# Nanobody variants against a YlxR domain-containing protein

Target, a YlxR domain-containing protein: MGRKGIPGQRHIPQRTCAGCGAKRPKREMVRIVRLANGEVAVDTTGKRPGRGTYLCPVLSCWETALKRGRLDHALRGPLSSQDRDALRAYALAHLSPRPEAKEA

Starting nanobody, numbered sequentially along the chain: EVQLVESGGGLVQPGGSLRLSCAASGFEERDNVMSWVRQAPGKGLEWIGRIYFWGGTDYNPSLKSLVTISRDNSKNTLYLQMNSLRAEDTATYYCATLLFIFLRSPMAYWGQGTTVTVSS

Folding the sequences together gives this model.
């Protein structure tokens, strides 16, 4: 609603979350990329070449995107169970990090 | 070699402020999610907050009004600003990250910790 009526509003690049479908500024999202060698990576720089998609930094968005077909489609290829587990591990660590070295 | 080194701890009076630093080597902090965690004597670990690569932050709700996480990319250094310190903030403070250089083989890295004592 306020886009046309706000003087001085600048265009901010936005991306659609593969999990929840919300549009957010690109800088507030996490990029998942399929590299040229087929490997899947988390691209926190936004600079890694490859087919990419974006997720909010919210665990539920990651779990939704990992449902069959969603992230595979966005990255134009299948995700292995290992890739899915690793992406979930990334999300759990960065949404609720705790030091492991101090917990026996 | 990946290393994290915290500094800036010490003795501070109640009501005081302190800024802790976490210097990184072997990777770029600005490209990663970085976290602060603390452990009070005889207690478990308590998550303080994190800073995302784009500069956004999330905090433990119980600490949100007391702390601010920032970084200086030119120095590859993470900061924790703490204000209005009380005795219960006495703890060892750690910075930590989980690096996903290879997505399937993440590695956890912790600093040695820096000790903050809040006492009259």
């Amino acid at each position: 609603m306020g886009r046309k009526g706000i003087p001085g509003q600048r265009h901010i690049p936005q991306r659609t979350c593969a999990g929840c479908g919300a549009k957010r500024p690109k800088r507030e999202m996490v990029r998942i990329v399929r590299l040229a060698n087929g490997e899947v990576a988390v691209d926190t720089t936004g600079k890694r070449p490859g087919r990419g998609t974006y997720l909010c930094p919210v665990l539920s968005c990651w779990e939704t995107a990992l449902k069959r077909g969603r992230l595979d489609h966005a990255l134009r290829g299948p995700l292995s169970s290992q890739d899915r587990d690793a992406l979930r591990a990334y999300a759990l660590a960065h949404l609720s990090p705790r030091p492991e070295a101090k917990e026996a | 070699e990946v290393q994290l080194v915290e500094s800036g701890g010490g003795l501070v009076q109640p009501g005081g402020s302190l800024r802790l630093s976490c210097a990184a080597s072997g990777f770029e902090e600005r490209d990663n999610v970085m976290s602060w965690v603390r452990q009070a004597p005889g207690k478990g670990l308590e998550w303080i907050g994190r800073i995302y690569f784009w500069g956004g932050t999330d905090y433990n709700p119980s600490l949100k009004s007391l702390v601010t996480i920032s970084r200086d990319n030119s120095k590859n250094t993470l900061y924790l600003q703490m204000n209005s310190l009380r005795a219960e903030d006495t703890a060892t403070y750690y910075c930590a990250t989980l690096l996903f250089i290879f997505l399937r083989s993440p590695m956890a890295y912790w600093g040695q910790g820096t000790t903050v004592t809040v006492s009259s």

All structures and binding effects here are predictions from assessing computer-modelled interfaces, not measurements.

## 1. V33Y/F53S

Against the target, V33Y/F53S is predicted to perform far worse than the starting design, which remains the running best. In the start, Val33 in CDR1 rests against target His94, and Phe53 in CDR2 against target Val30 and Thr44. The variant cannot be placed reliably, perhaps through crowding at 33, lost hydrophobic surface at 53, or both.

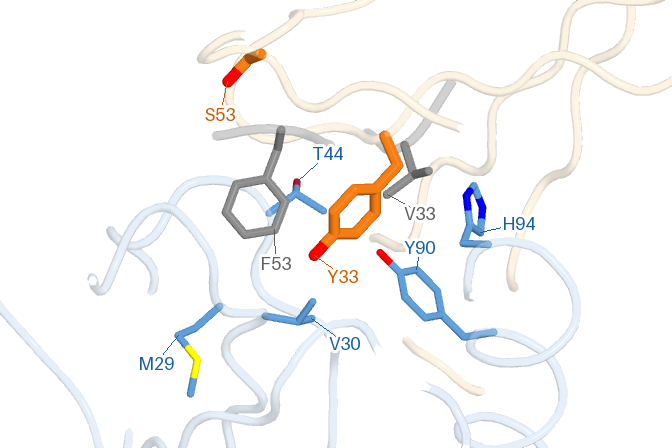
V33Y/F53S near target Val30, Thr44 and His94, with old side chains gray, new ones orange and target residues blue. In every panel, a dashed line is a polar contact in that particular model; some don't hold up in repeat predictions, and the text doesn't count them.

## 2. F53I

The bottom line on F53I is poorer predicted binding. Isoleucine keeps the position hydrophobic but gives up the flat ring that lies against target Val30 and Thr44. No dependable binding mode emerges, which suggests that hydrophobicity alone is not enough in this setting.

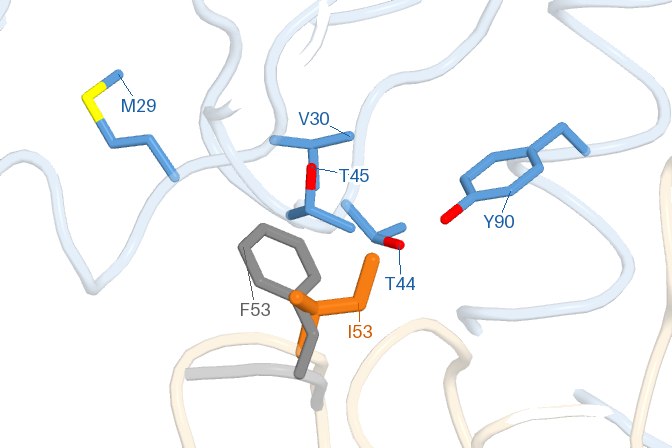
F53I laid onto the earlier pose, near target Val30, Thr44 and Tyr90.

## 3. Y52S/L103Y

In summary, Y52S/L103Y is a large predicted setback. Binder Tyr52 only grazes target Pro57 and His94, whereas Leu103 in CDR3 nestles against target Val40, Ala86 and Leu87. Tyrosine may be too bulky for that aliphatic patch, but with two changes and no trustworthy pose, neither can be singled out.

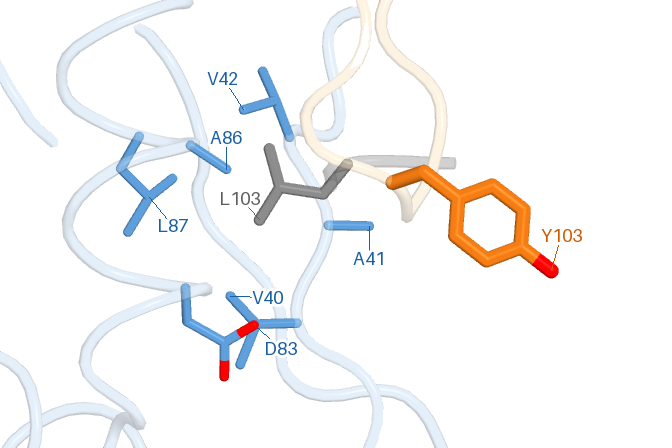
L103Y laid onto the earlier pose, near target Val40, Ala86 and Leu87.

## 4. V33N/F100M

The thing to know about V33N/F100M is that it greatly weakens the modelled interaction. Binder Val33 meets target His94, as does Phe100 in CDR3, which also covers Ala89 and Tyr90 on the target helix. The variant makes one neighbour of that histidine polar and strips the ring from the other, and its placement becomes uncertain.

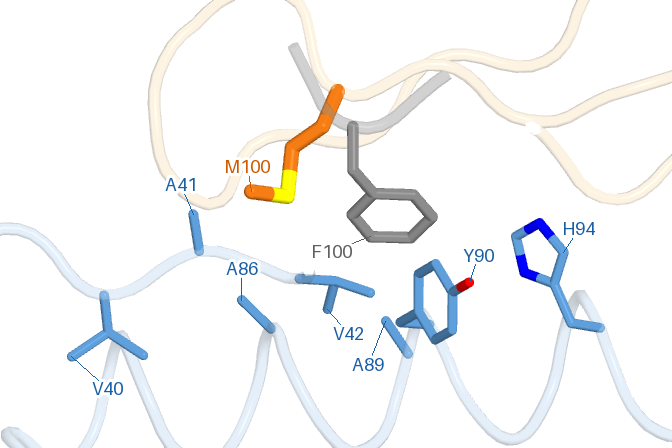
F100M laid onto the earlier pose, near target Ala89, Tyr90 and His94.

## 5. R50T/Y52G

R50T/Y52G is expected to perform far worse than the running best. Binder Arg50 hydrogen-bonds to the backbone of target His94 and Leu95 and leans on the latter. Threonine probably cannot reach that far, while glycine removes the lightly engaged Tyr52 ring and may loosen CDR2. There is no reliable complex in which to check either idea.

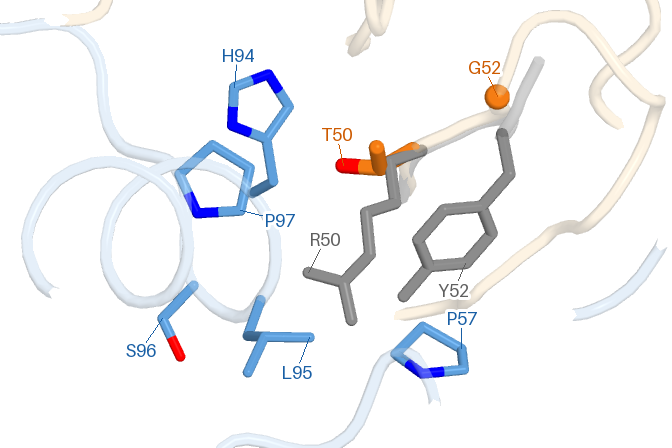
R50T/Y52G laid onto the earlier pose, near target Pro57, His94 and Leu95.

## 6. W54D/R104S

For W54D/R104S, the bottom line is much poorer computed binding. Binder Trp54 lies against target Arg27, Glu28 and Pro57. Binder Arg104 hydrogen-bonds to target Ser80 and Gln82 and forms a salt bridge with Asp83. The variant gives up both a broad ring and a complementary charge, and finds no convincing orientation.

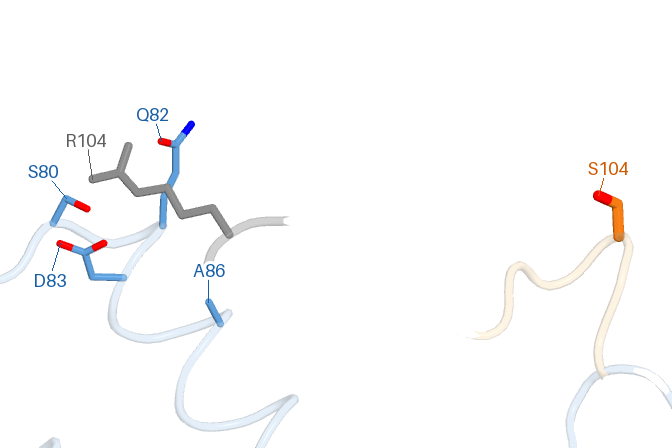
R104S laid onto the earlier pose, near target Ser80, Gln82 and Asp83.

## 7. F53L/F100V

F53L/F100V amounts to a large predicted setback. It removes the binder's rings from target Val30 and Thr44 on one side and Ala89, Tyr90 and His94 on the other. The smaller aliphatic replacements presumably cover these surfaces less well, although their own contacts cannot be assigned with confidence.

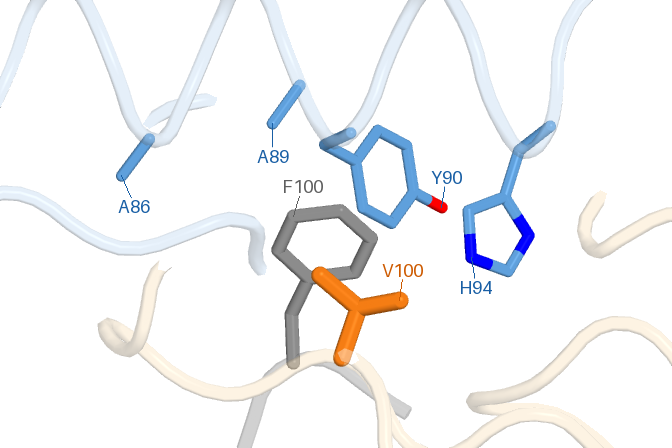
F100V with target Ala89, Tyr90 and His94.

## 8. F100M

The point about F100M is that, even alone, it greatly weakens the predicted interaction. The pose is again unresolved, so the failure of variant 4 need not have involved V33N. Flexible methionine seems a poor substitute for a rigid ring spanning target Ala89, Tyr90 and His94.

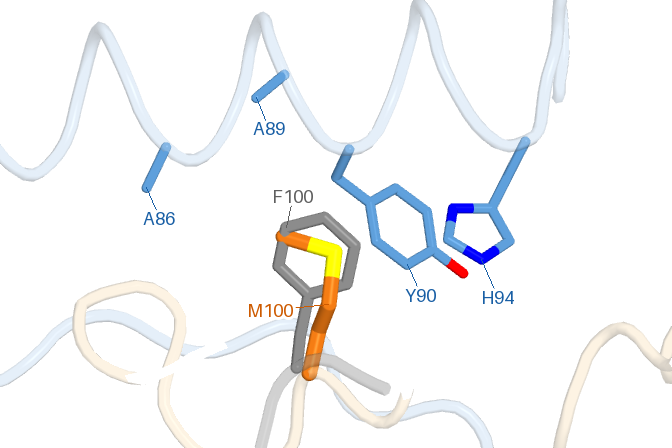
F100M with target Ala89, Tyr90 and His94.

## 9. F53I/W54G

Against the target, F53I/W54G is predicted to perform better than the running best, and both changes carry forward. The pose shifts. Where Phe53 met target Val30 and Thr44, Ile53 sits against Pro57, Tyr90, His94 and Leu95, with a backbone-to-backbone hydrogen bond to His94. Gly54 loses the tryptophan's contacts and makes no lasting ones of its own. Elsewhere, binder Asn32 gains contact with target His94, binder Val33 gains a backbone hydrogen bond to it, and binder Tyr52 reaches target Leu95.

Since F53I alone does worse, removing the tryptophan makes the difference when isoleucine is present, plausibly by letting CDR2 reseat. W54G is not tested without F53I.

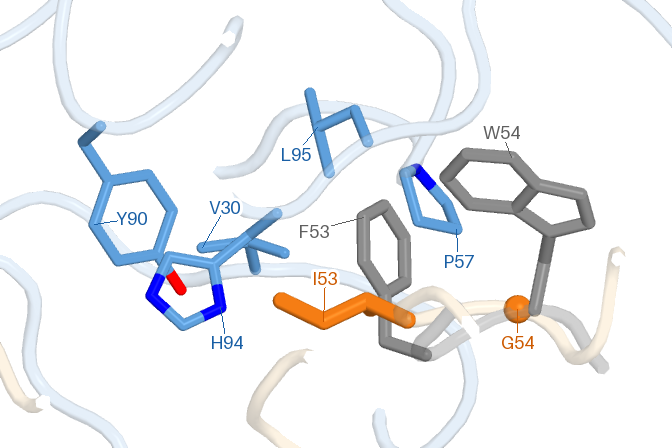
F53I/W54G with the old binder laid onto the new pose, near target Pro57, Tyr90, His94 and Leu95.

## 10. Y52I/I53D

The bottom line on Y52I/I53D is far poorer predicted binding. In the new running best, binder Tyr52 lies along target His94, Leu95, Ser96 and Pro97, and binder Ile53 occupies a largely nonpolar site. Losing the ring and burying a charge could each explain why no clear pose survives.

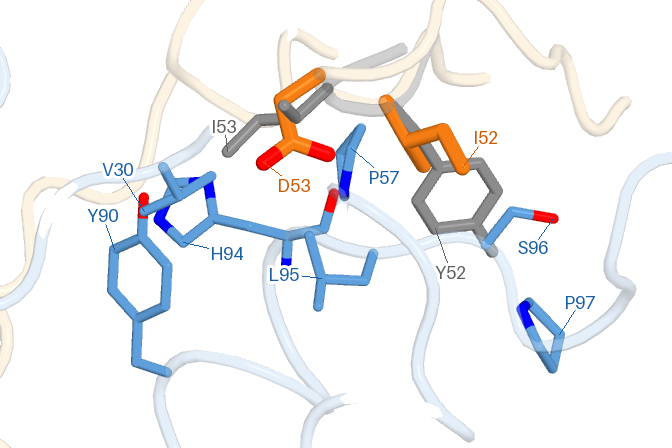
Y52I/I53D laid onto the earlier pose, near target Pro57, His94, Leu95 and Pro97.

## 11. D58E

In summary, D58E is predicted to be about neutral, so Asp58 stays. This CDR2 aspartate forms a salt bridge with target Arg98, while the longer glutamate keeps the charge but holds no consistent contact. That bridge therefore seems to contribute little.

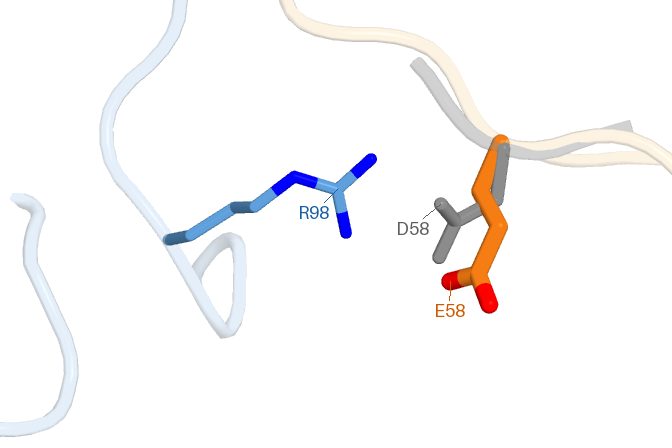
D58E with target Arg98.

## 12. L103G

The thing to know about L103G is that it sharply weakens the computed interaction. Glycine deletes the side chain that fits against target Val40, Ala86 and Leu87, and the binder has no well-defined placement. The leucine is probably a hydrophobic anchor, though extra flexibility in CDR3 could add to the loss.

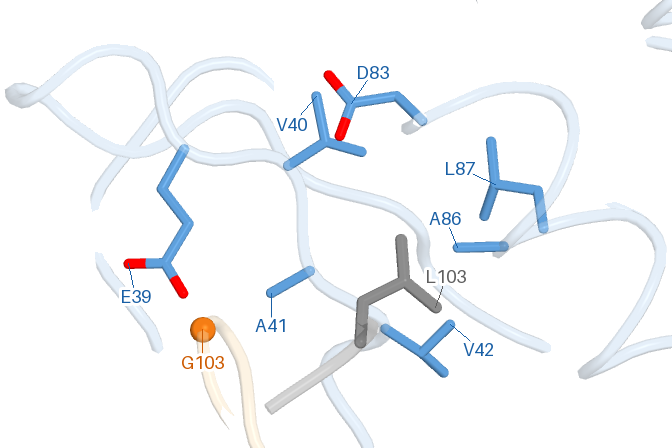
L103G laid onto the earlier pose, near target Val40, Ala86 and Leu87.

## 13. Y52L/L98F

Y52L/L98F is expected to perform far worse than the running best. Leucine replaces the binder's ring along target His94 to Pro97, and phenylalanine adds bulk at CDR3 position 98, which makes a backbone hydrogen bond to target His94. Either could disturb the fit, and the modelled complex is too uncertain to say which.

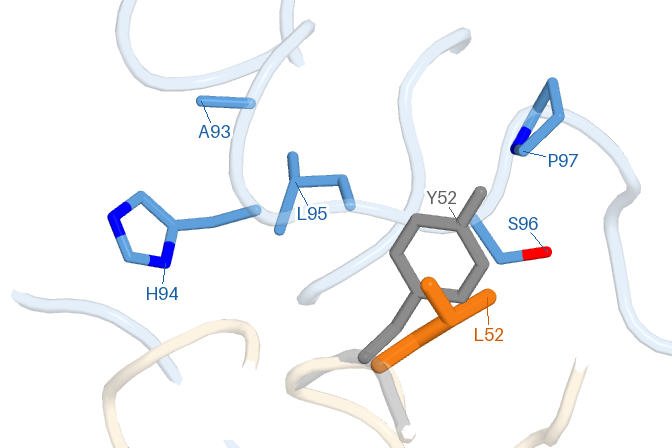
Y52L laid onto the earlier pose, near target His94, Leu95, Ser96 and Pro97.

## 14. L98I

For L98I, the bottom line is improved predicted binding, and the change joins the running best. Binder Ile98 makes the same backbone hydrogen bond to target His94 as the leucine, so the contacts do not explain the gain. Branching nearer the backbone might steady CDR3, but that is conjecture.

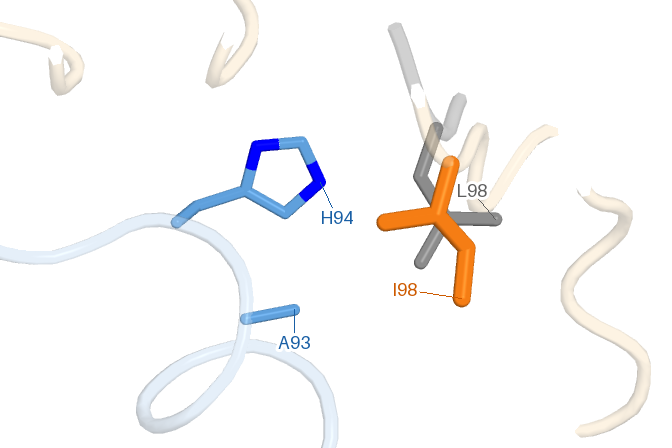
L98I with target Ala93 and His94.

## 15. V33N/L103D

V33N/L103D adds up to a large predicted setback. Binder Val33 now touches target Ala93 and His94, and binder Leu103 meets target Val40, Ala41, Ala86 and Leu87. Both replacements are polar, and no credible pose results. Aspartate on that nonpolar patch looks especially costly, although its effect is not isolated.

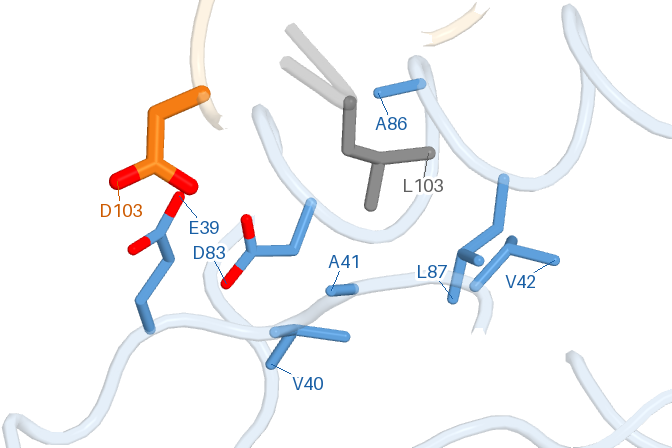
L103D laid onto the earlier pose, near target Val40, Ala41, Ala86 and Leu87.

## 16. Y52M

The point about Y52M is that it greatly weakens the modelled interaction. This change isolates the binder tyrosine lying along target His94, Leu95, Ser96 and Pro97, and with methionine the binder cannot be positioned reliably. Aromatic rings often stack well against proline and peptide backbone, which a thin, flexible chain may fail to reproduce.

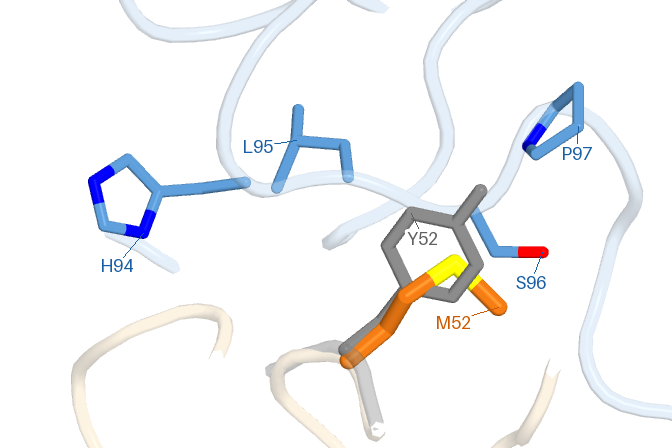
Y52M laid onto the earlier pose, near target His94, Leu95, Ser96 and Pro97.

## 17. Y52R

Against the target, Y52R is predicted to perform far worse than the running best. Arginine offers a planar group and hydrogen-bond donors, yet yields no settled arrangement. Its charge and flexibility probably suit target His94 to Pro97 less well than the tyrosine ring does.

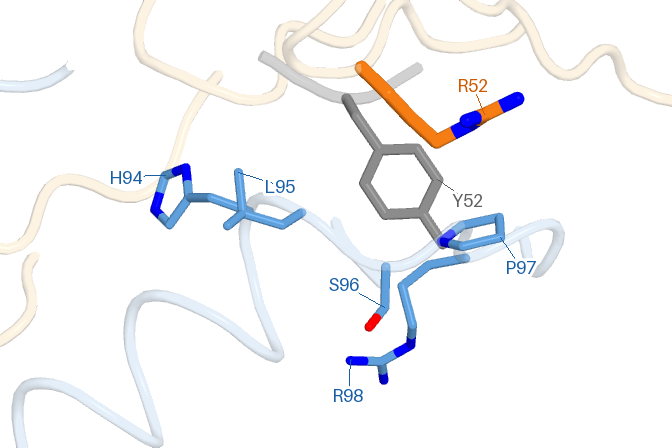
Y52R with target His94, Leu95, Ser96, Pro97 and Arg98.

## 18. Y52W/R104T

The bottom line on Y52W/R104T is much poorer computed binding. Tryptophan enlarges the ring facing target His94 to Pro97, while threonine lacks the reach and charge that binder Arg104 brings to target Ser80, Gln82 and Asp83. The pose is doubtful, and the pairing leaves open whether tryptophan alone would be tolerated.

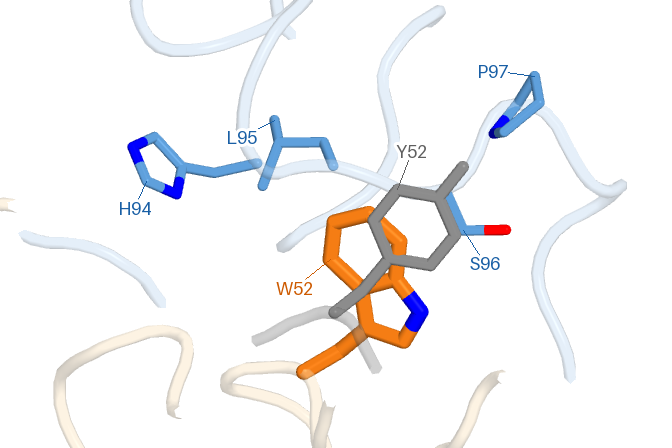
Y52W with target His94, Leu95, Ser96 and Pro97.

## 19. V33A

In summary, V33A is a predicted improvement, and it is kept. Binder Ala33 loses the valine's contact with target Ala93 but retains both the packing against His94 and the backbone hydrogen bond to it. Binder Thr57 also gains a backbone hydrogen bond to target Arg98. The smaller side chain may let the two surfaces settle closer together.

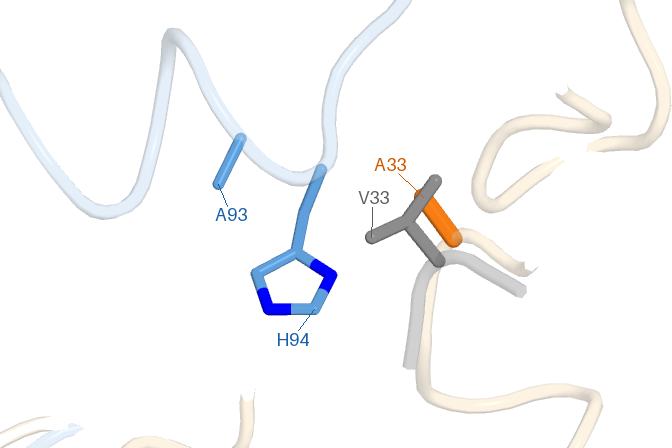
V33A with target Ala93 and His94.

## What this target wants from a binder

The best design overall carries V33A/F53I/W54G/L98I. It is predicted to bind far better than the start, with a confidently modelled interface.

Final sequence: EVQLVESGGGLVQPGGSLRLSCAASGFEERDNAMSWVRQAPGKGLEWIGRIYIGGGTDYNPSLKSLVTISRDNSKNTLYLQMNSLRAEDTATYYCATILFIFLRSPMAYWGQGTTVTVSS

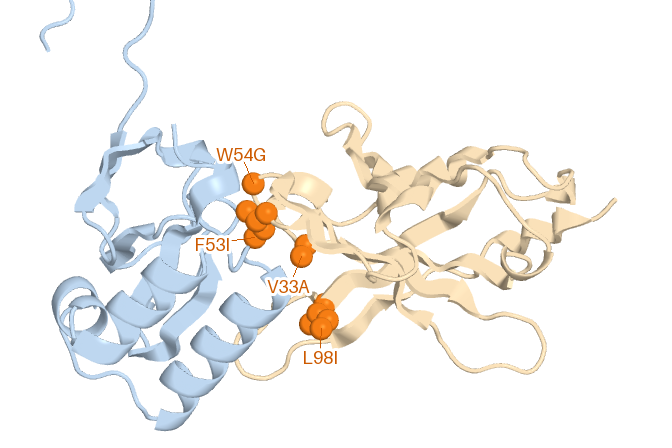
The whole final complex, with the target pale blue, the binder pale orange and the side chains that differ from the start as orange spheres.

The predictions favor a binder gathered around target His94, with backbone hydrogen bonds to it at binder positions 33, 53 and 98. They prefer a small alanine at 33, isoleucine at 98, and isoleucine at 53 when paired with glycine at 54.

Around that centre, they favor Tyr52 along the target loop from Leu95 to Pro97, Phe100 against the target helix, and Leu103 on the nonpolar patch of target Val40, Ala86 and Leu87. Single changes support all three. Binder Arg104 complements target Asp83 and looks worth keeping, though it is only ever replaced alongside another change. The salt bridge from binder Asp58 appears dispensable.

The predictions argue against swapping the rings at 52 and 100 for flexible chains, or removing the side chain at 103. Less certainly, because the evidence comes from paired changes, they also disfavor bulky or polar residues at 33 and 103 and a negative charge at 53.